# Nanobody designs against a bacterial DUF3461 family protein

The surface considered here, on a bacterial DUF3461 family protein, combines helical segments with strands and neighbouring loops. All structures and outcomes below were computed rather than measured.

Target sequence: MYETLNELGVSDLDQIERYTLRQEGDEDILKIYFKRKKGELFPHSMKFRHGRSKKMVQVDSGTHKYKEVSEISPTMLKLTQELDQLVHHEENVADFKKRILSDIDHLEKVMKRKLDQLRNDIETLE

Starting nanobody: QVQLVESGGGLVQPRGSLRLSCAASGFSVRLFNMSWYRQAPGKEREMVSTIRSGDDKINYSDSVKGRFTISRDNAKNTVYLHMNSLKPEDTAVYYCNADNGYFQPWGQGTQVTVSS

Modelled complex:
């Protein structure tokens, strides 16, 4: 079912929370985010770099003039198709904003706990 | 479960040739950036060659260009380093490395010694 993710060595498919895909030059960057474990400051993630496919596209049929373009590879397309089956999310601005605000809130709580620990450590010095 | 095993090292005369093999298990070499590194006694580990996942773009260090060739055999799940015109300064332990941005396994290394 999830052949391409398995070939990457990705286990714990049920722990995948979301992914992002972006182009950097002649590579595509896939980043898979896993659910945060208790006490973690940031979600665990996996970053996969994959070279883009190249093909020659005819710019002018009358002159047989060609130009090289890059495109997402079939392997990367399969990866996104498999990930889409595992992750349910809406791609609207409101859902994205809500997730970012939740991450900010979590970070503030973790930082406050750490700062309180440091203040307590100071108070126990003799 | 993820493992890389190098083989093919040995003692060779100058200007000789060797083929190193790196057999992978637990993942597919076609989806990883595969690299060879080497470390001579008293020196830092240095990159020798890389082959990128996706388009198989290849890079070599300047010290091995024209003499070494990296290749990938997806059917055998194995990466090779063909070493030609070997010099005494190529003497080192050669390591295979795979990288998918999350998991970076290393092999145990195979010794290559070029005698005078």

Residues are numbered sequentially along each chain, not by an antibody scheme. The starting nanobody could not be placed confidently on the target.

## Ser28Asp

With Ser28Asp in CDR1, the complex was predicted to be looser than with the starting nanobody. Neither had a reliable pose, so contacts could not explain the cost of the added negative charge.

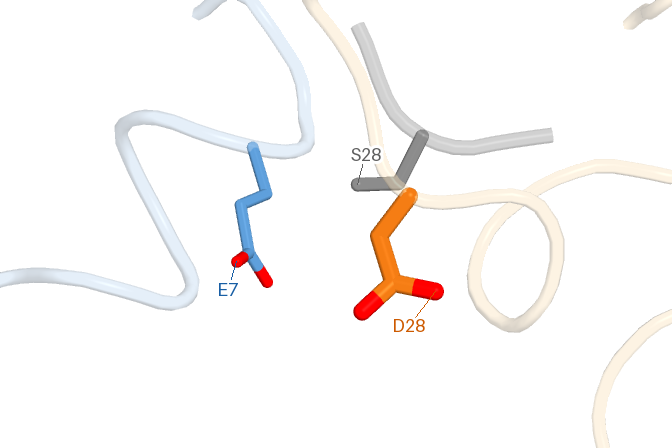
Ser28Asp near target Glu7, with the old side chain gray, the new one orange and target residues blue. Throughout, dashed lines are the polar contacts of just the one model drawn; only those that persist from model to model count as bonds in the text.

## Leu31Asp

The Leu31Asp variant, also in CDR1, was expected to bind less tightly than the starting nanobody. An acid replaced a hydrophobic side chain, but placement remained uncertain and the cause unclear.

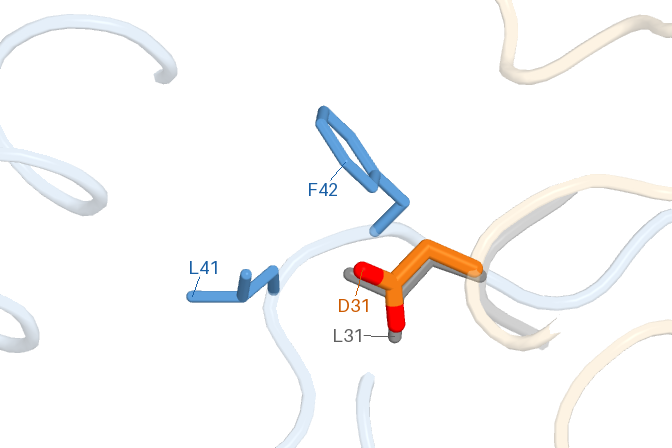
Leu31Asp with target Leu41 and Phe42, the old binder laid onto the new pose.

## Tyr102Asn

Tyr102Asn in CDR3 strengthened predicted engagement and was carried forward. A defined pose appeared, with Asn102 lying against target Met46, Lys47 and Phe48. It hydrogen-bonded to the Lys47 backbone through both its side chain and its own backbone. A small amide probably let the loop approach this strand more closely than tyrosine had.

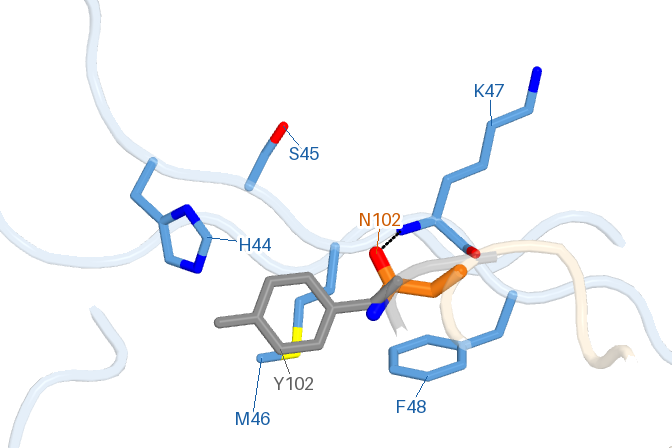
Tyr102Asn beside target residues His44 to Phe48.

## Leu31Tyr and Asn100Lys

Together, Leu31Tyr and Asn100Lys in CDR3 sharply lowered predicted binding relative to the best design so far. Leu31 had rested on the target's helical Glu7, Leu8 and Thr75. Asn100 had touched target Phe48 and hydrogen-bonded to the backbones of Leu8 and Arg49. No dependable pose remained, and either the bulkier ring or the new charge could have been responsible.

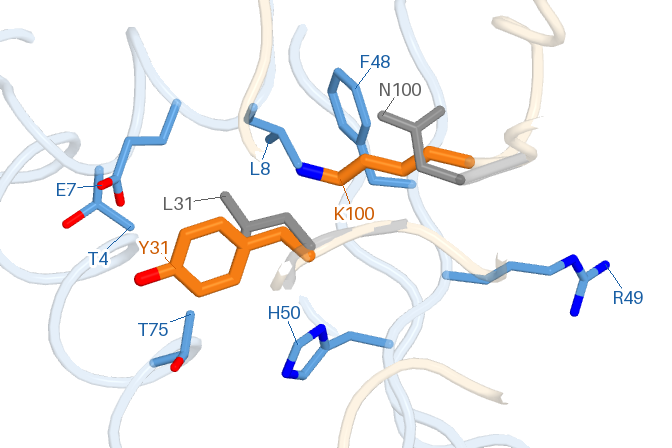
Leu31Tyr and Asn100Lys laid onto the earlier pose, near target Glu7, Leu8, Phe48 and Thr75.

## Arg30Lys and Ser53Thr

Against the best design so far, Arg30Lys in CDR1 with Ser53Thr in CDR2 ranked lower for predicted binding. Arg30 had formed a salt bridge with target Glu7 and a hydrogen bond with Thr75. Ser53 had hydrogen-bonded to target His50 and paired backbones with Gly51. Although both changes were conservative, the pose became uncertain, and their effects could not be separated.

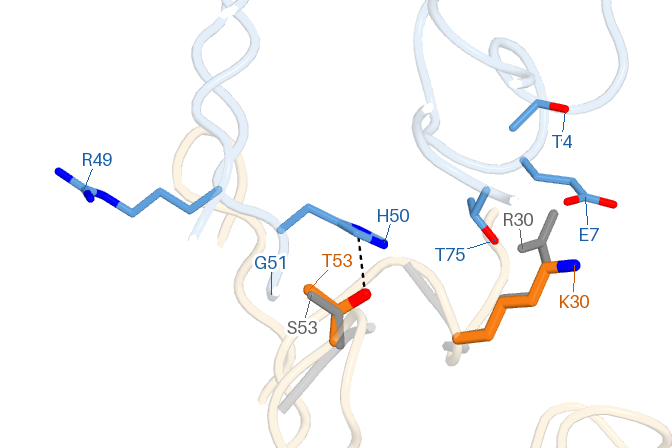
Ser53Thr and Arg30Lys with target Glu7, His50, Gly51 and Thr75.

## Ser28Asn and Asn100Gln

The complex bearing Ser28Asn and Asn100Gln was predicted to be looser than with the best design so far. Ser28 had lain against target Glu7, sharing a backbone hydrogen bond, and the variant had no trustworthy pose. The longer glutamine may have misplaced the amide that reached target Leu8, though Asn28 could also have contributed.

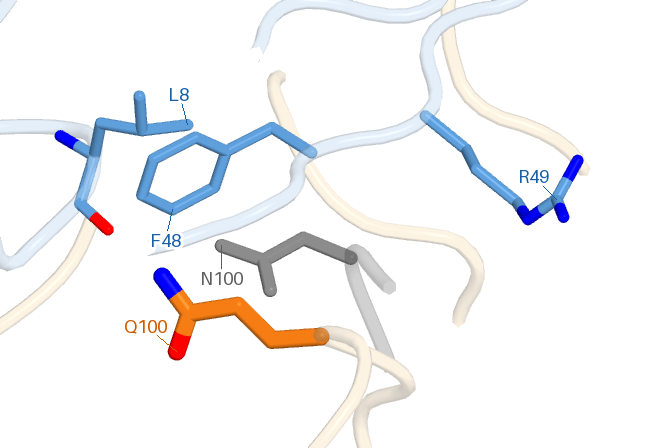
Asn100Gln laid onto the earlier pose, beside target Leu8, Phe48 and Arg49.

## Leu31Tyr and Asn102Trp

The variant with Leu31Tyr and Asn102Trp was expected to bind far less tightly than the best design so far. Large rings replaced the leucine on the target's helices and the asparagine at its Lys47 backbone, and the pose dissolved. Crowding was plausible at either site. Both designs containing Tyr31 fared badly, but neither tested it alone.

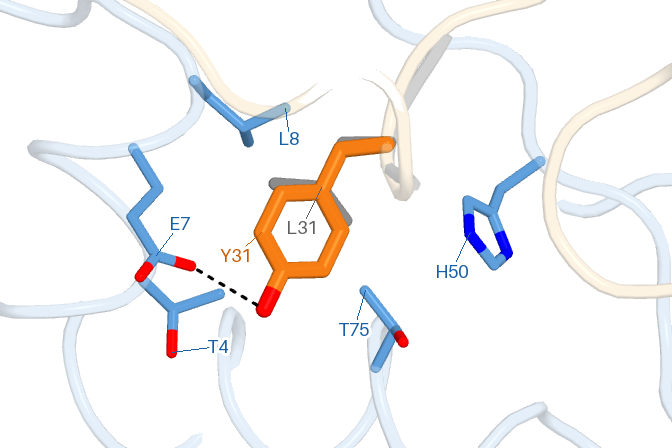
Leu31Tyr among target Thr4, Glu7, Leu8, His50 and Thr75.

## Ser53Asp

With Ser53Asp, predicted engagement faded relative to the best design so far. Serine's hydrogen bonds to target His50 and Gly51 gave way to an unresolved pose. A carboxylate may have been too costly to bury against this strand.

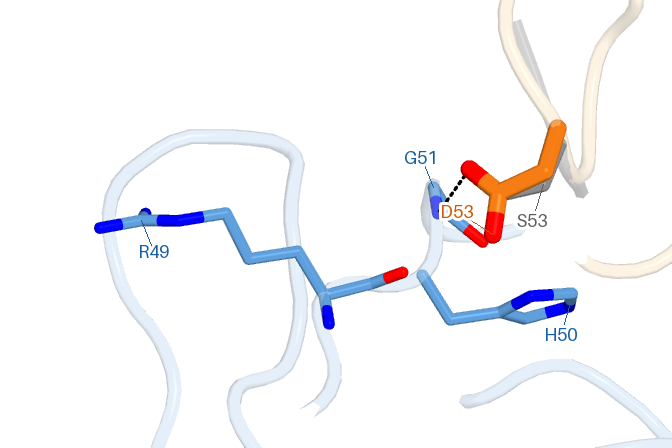
Ser53Asp beside target Arg49, His50 and Gly51.

## Ser53Pro

Ser53Pro greatly raised predicted binding and joined Asn102 in the best design so far. Proline replaced the hydrogen bond to target His50 with packing and kept the backbone bond to Gly51. Binder Arg52 and Asp55 also settled against Gly51, and Leu31 reached target Thr4. CDR3 gave up its backbone pairing with target Lys47 and Arg49, and Phe103 left target Gly9. Proline's ring probably stiffened CDR2 in a shape suited to the strand, as threonine or aspartate would not.

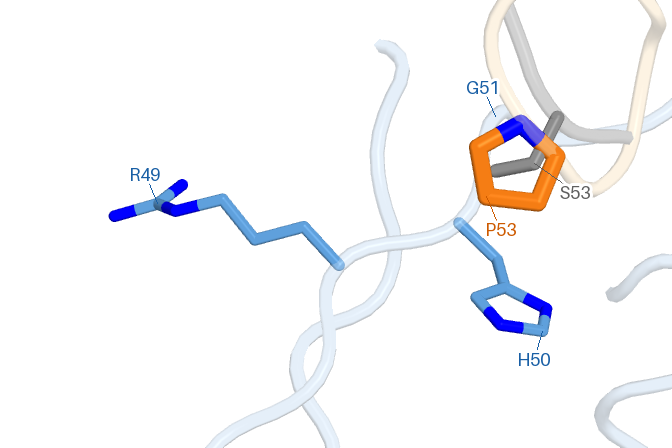
Ser53Pro beside target Arg49, His50 and Gly51.

## Asn100Arg

The Asn100Arg variant ranked far below the best design so far for predicted binding. Asn100 had bonded to the target's Leu8 backbone and touched Phe48, whereas arginine left no credible pose. A long, positive side chain seemed ill suited to these hydrophobic neighbours, consistent with the earlier Lys100 design.

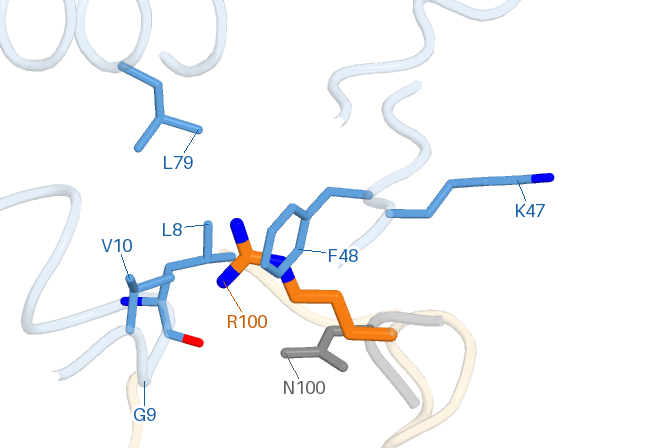
Asn100Arg laid onto the earlier pose, near target Leu8, Val10, Phe48 and Leu79.

## Arg52Thr and Lys57Gln

With Arg52Thr and Lys57Gln in CDR2, the modelled complex was looser than with the best design so far. Binder Arg52 had formed salt bridges with target Asp26 and Glu27, and Lys57 with Asp26. Neither replacement held a lasting contact. Pro53 also left target His50 and Gly51, and Leu31 left Thr4, while Phe103 gained target Gly9, Val10 and Met46. The paired positive charges had probably anchored CDR2 to the acidic patch.

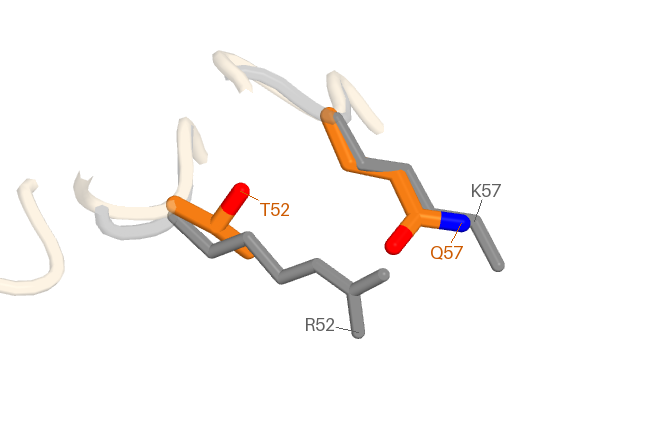
Arg52Thr and Lys57Gln, the old binder laid onto the new pose, with no target residue close enough to draw.

## Asn100Val

The Asn100Val variant was expected to bind about as well as the best design so far, and was not retained. Valine kept the contact with target Phe48 but lost the hydrogen bond to Leu8, and Asn102 lost its Met46 contact and Lys47 bond. Meanwhile binder Phe32 reached Phe48, Ser28 gained a hydrogen bond to target Glu7, and the Leu31 backbone bonded to target His50. These gains apparently offset the losses, so position 100 did not need to be polar.

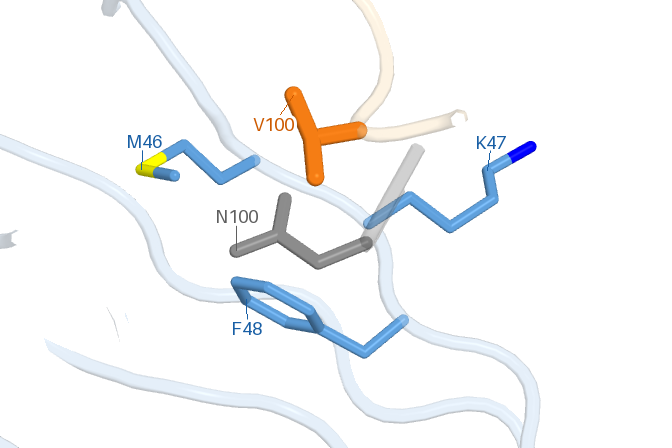
Asn100Val with target Met46, Lys47 and Phe48, the old binder laid onto the new pose.

## Arg52Tyr

With binder Arg52Tyr, predicted engagement fell steeply from the best design so far. The arginine had bridged target Asp26 and Glu27 and rested on Gly51, while tyrosine yielded no settled pose. Even with Lys57 present, a neutral ring evidently could not stand in for this charge.

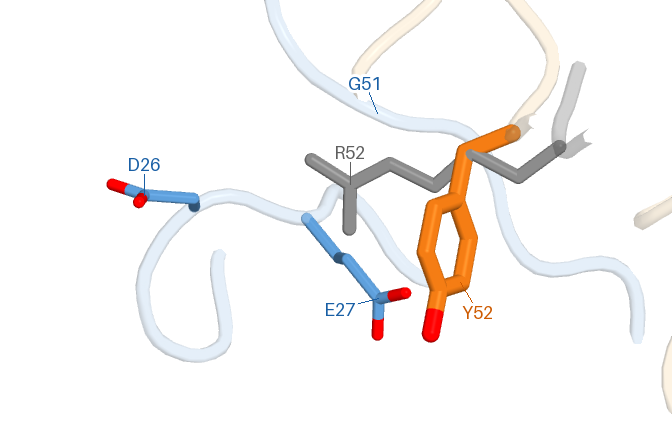
Arg52Tyr beside target Asp26, Glu27 and Gly51.

## Phe32Leu and Asn100Tyr

Phe32Leu in CDR1 with Asn100Tyr raised predicted binding over the best design so far, and both were kept. Phe32 had touched only target Leu8, whereas Leu32 also reached Phe48. Tyr100 preserved the hydrogen bond to the Leu8 backbone, spread its packing across target Leu8, Met46 and Phe48, and paired backbones with Lys47. The Leu31 backbone gained a bond to target His50, although Asn102 lost its Met46 contact and Lys47 bond, and binder Asp55 came near the like-charged target Asp26. The smaller leucine may have made room for tyrosine, but neither change was tested alone.

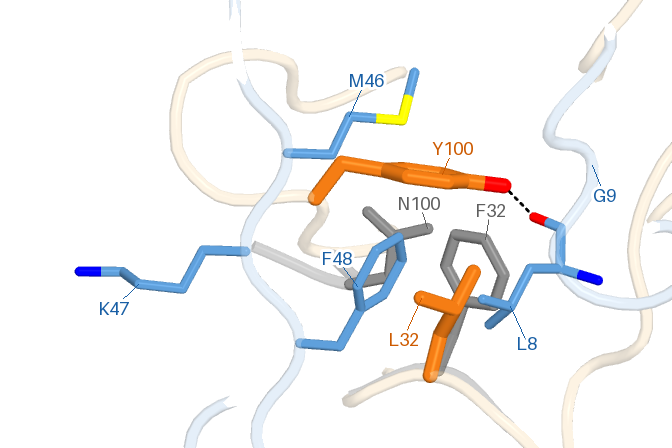
Asn100Tyr and Phe32Leu with target Leu8, Met46, Lys47 and Phe48, the old binder laid onto the new pose.

## Arg30Asn and Asp55Asn

Arg30Asn with Asp55Asn in CDR2 ranked far lower for predicted binding than the best design so far. Asn55 removed the like-charge pairing with target Asp26, stayed on Gly51 and bonded to the backbone of the target's Arg52. Asn30, however, lost the salt bridge to target Glu7 and made no stable contact, and Leu31 slipped off target Thr4. The missing salt bridge was the likelier cause, though the two changes were not separated.

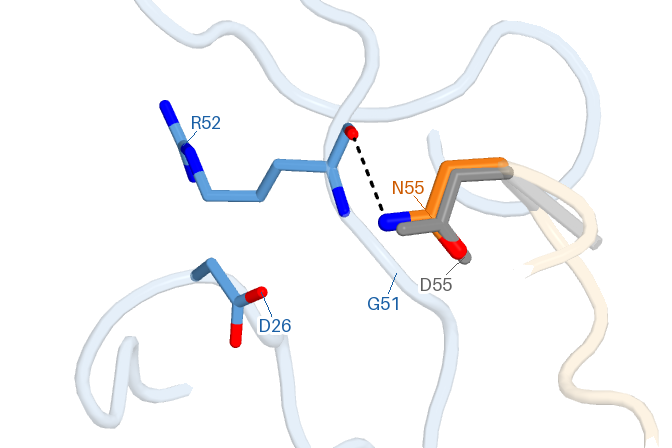
Asp55Asn beside target Asp26, Gly51 and Arg52.

## What the target wants from a binder

The best design overall carried Phe32Leu, Ser53Pro, Asn100Tyr and Tyr102Asn. Its predicted binding was far better than the starting nanobody's, with moderate confidence in the interface.

Final nanobody: QVQLVESGGGLVQPRGSLRLSCAASGFSVRLLNMSWYRQAPGKEREMVSTIRPGDDKINYSDSVKGRFTISRDNAKNTVYLHMNSLKPEDTAVYYCNADYGNFQPWGQGTQVTVSS

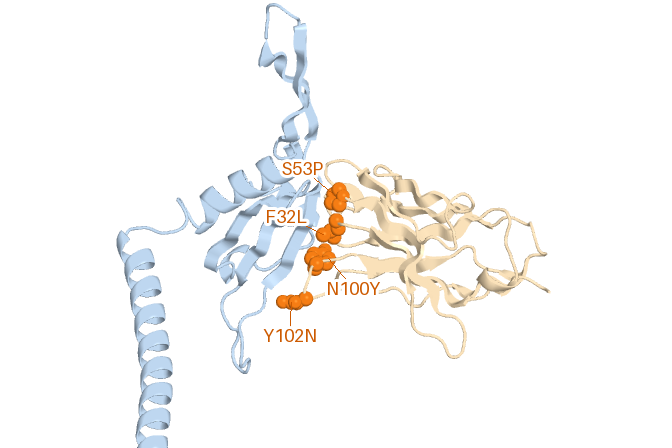
The final complex, with the target pale blue, the binder pale orange and the changed side chains as orange spheres.

The predictions favored a hydrophobic centre, with binder Leu32 and Tyr100 covering target Leu8 and Phe48, and Leu31 against target Thr4, Glu7, Leu8 and Thr75. They favored positive charges on either side: Arg30 facing target Glu7, and binder Arg52 and Lys57 facing the acidic patch of target Asp26 and Glu27. Along the target strand, they preferred a rigid proline at binder position 53, against His50 and Gly51, and a small amide at 102, which finally hydrogen-bonded to target Ser45.

They disfavored positive charge at binder position 100, aspartate at 28, 31 or 53, and loss of the arginine at 52. Replacing Arg30 or placing large rings at 31 or 102 also looked unfavorable, although that evidence came mostly from paired changes.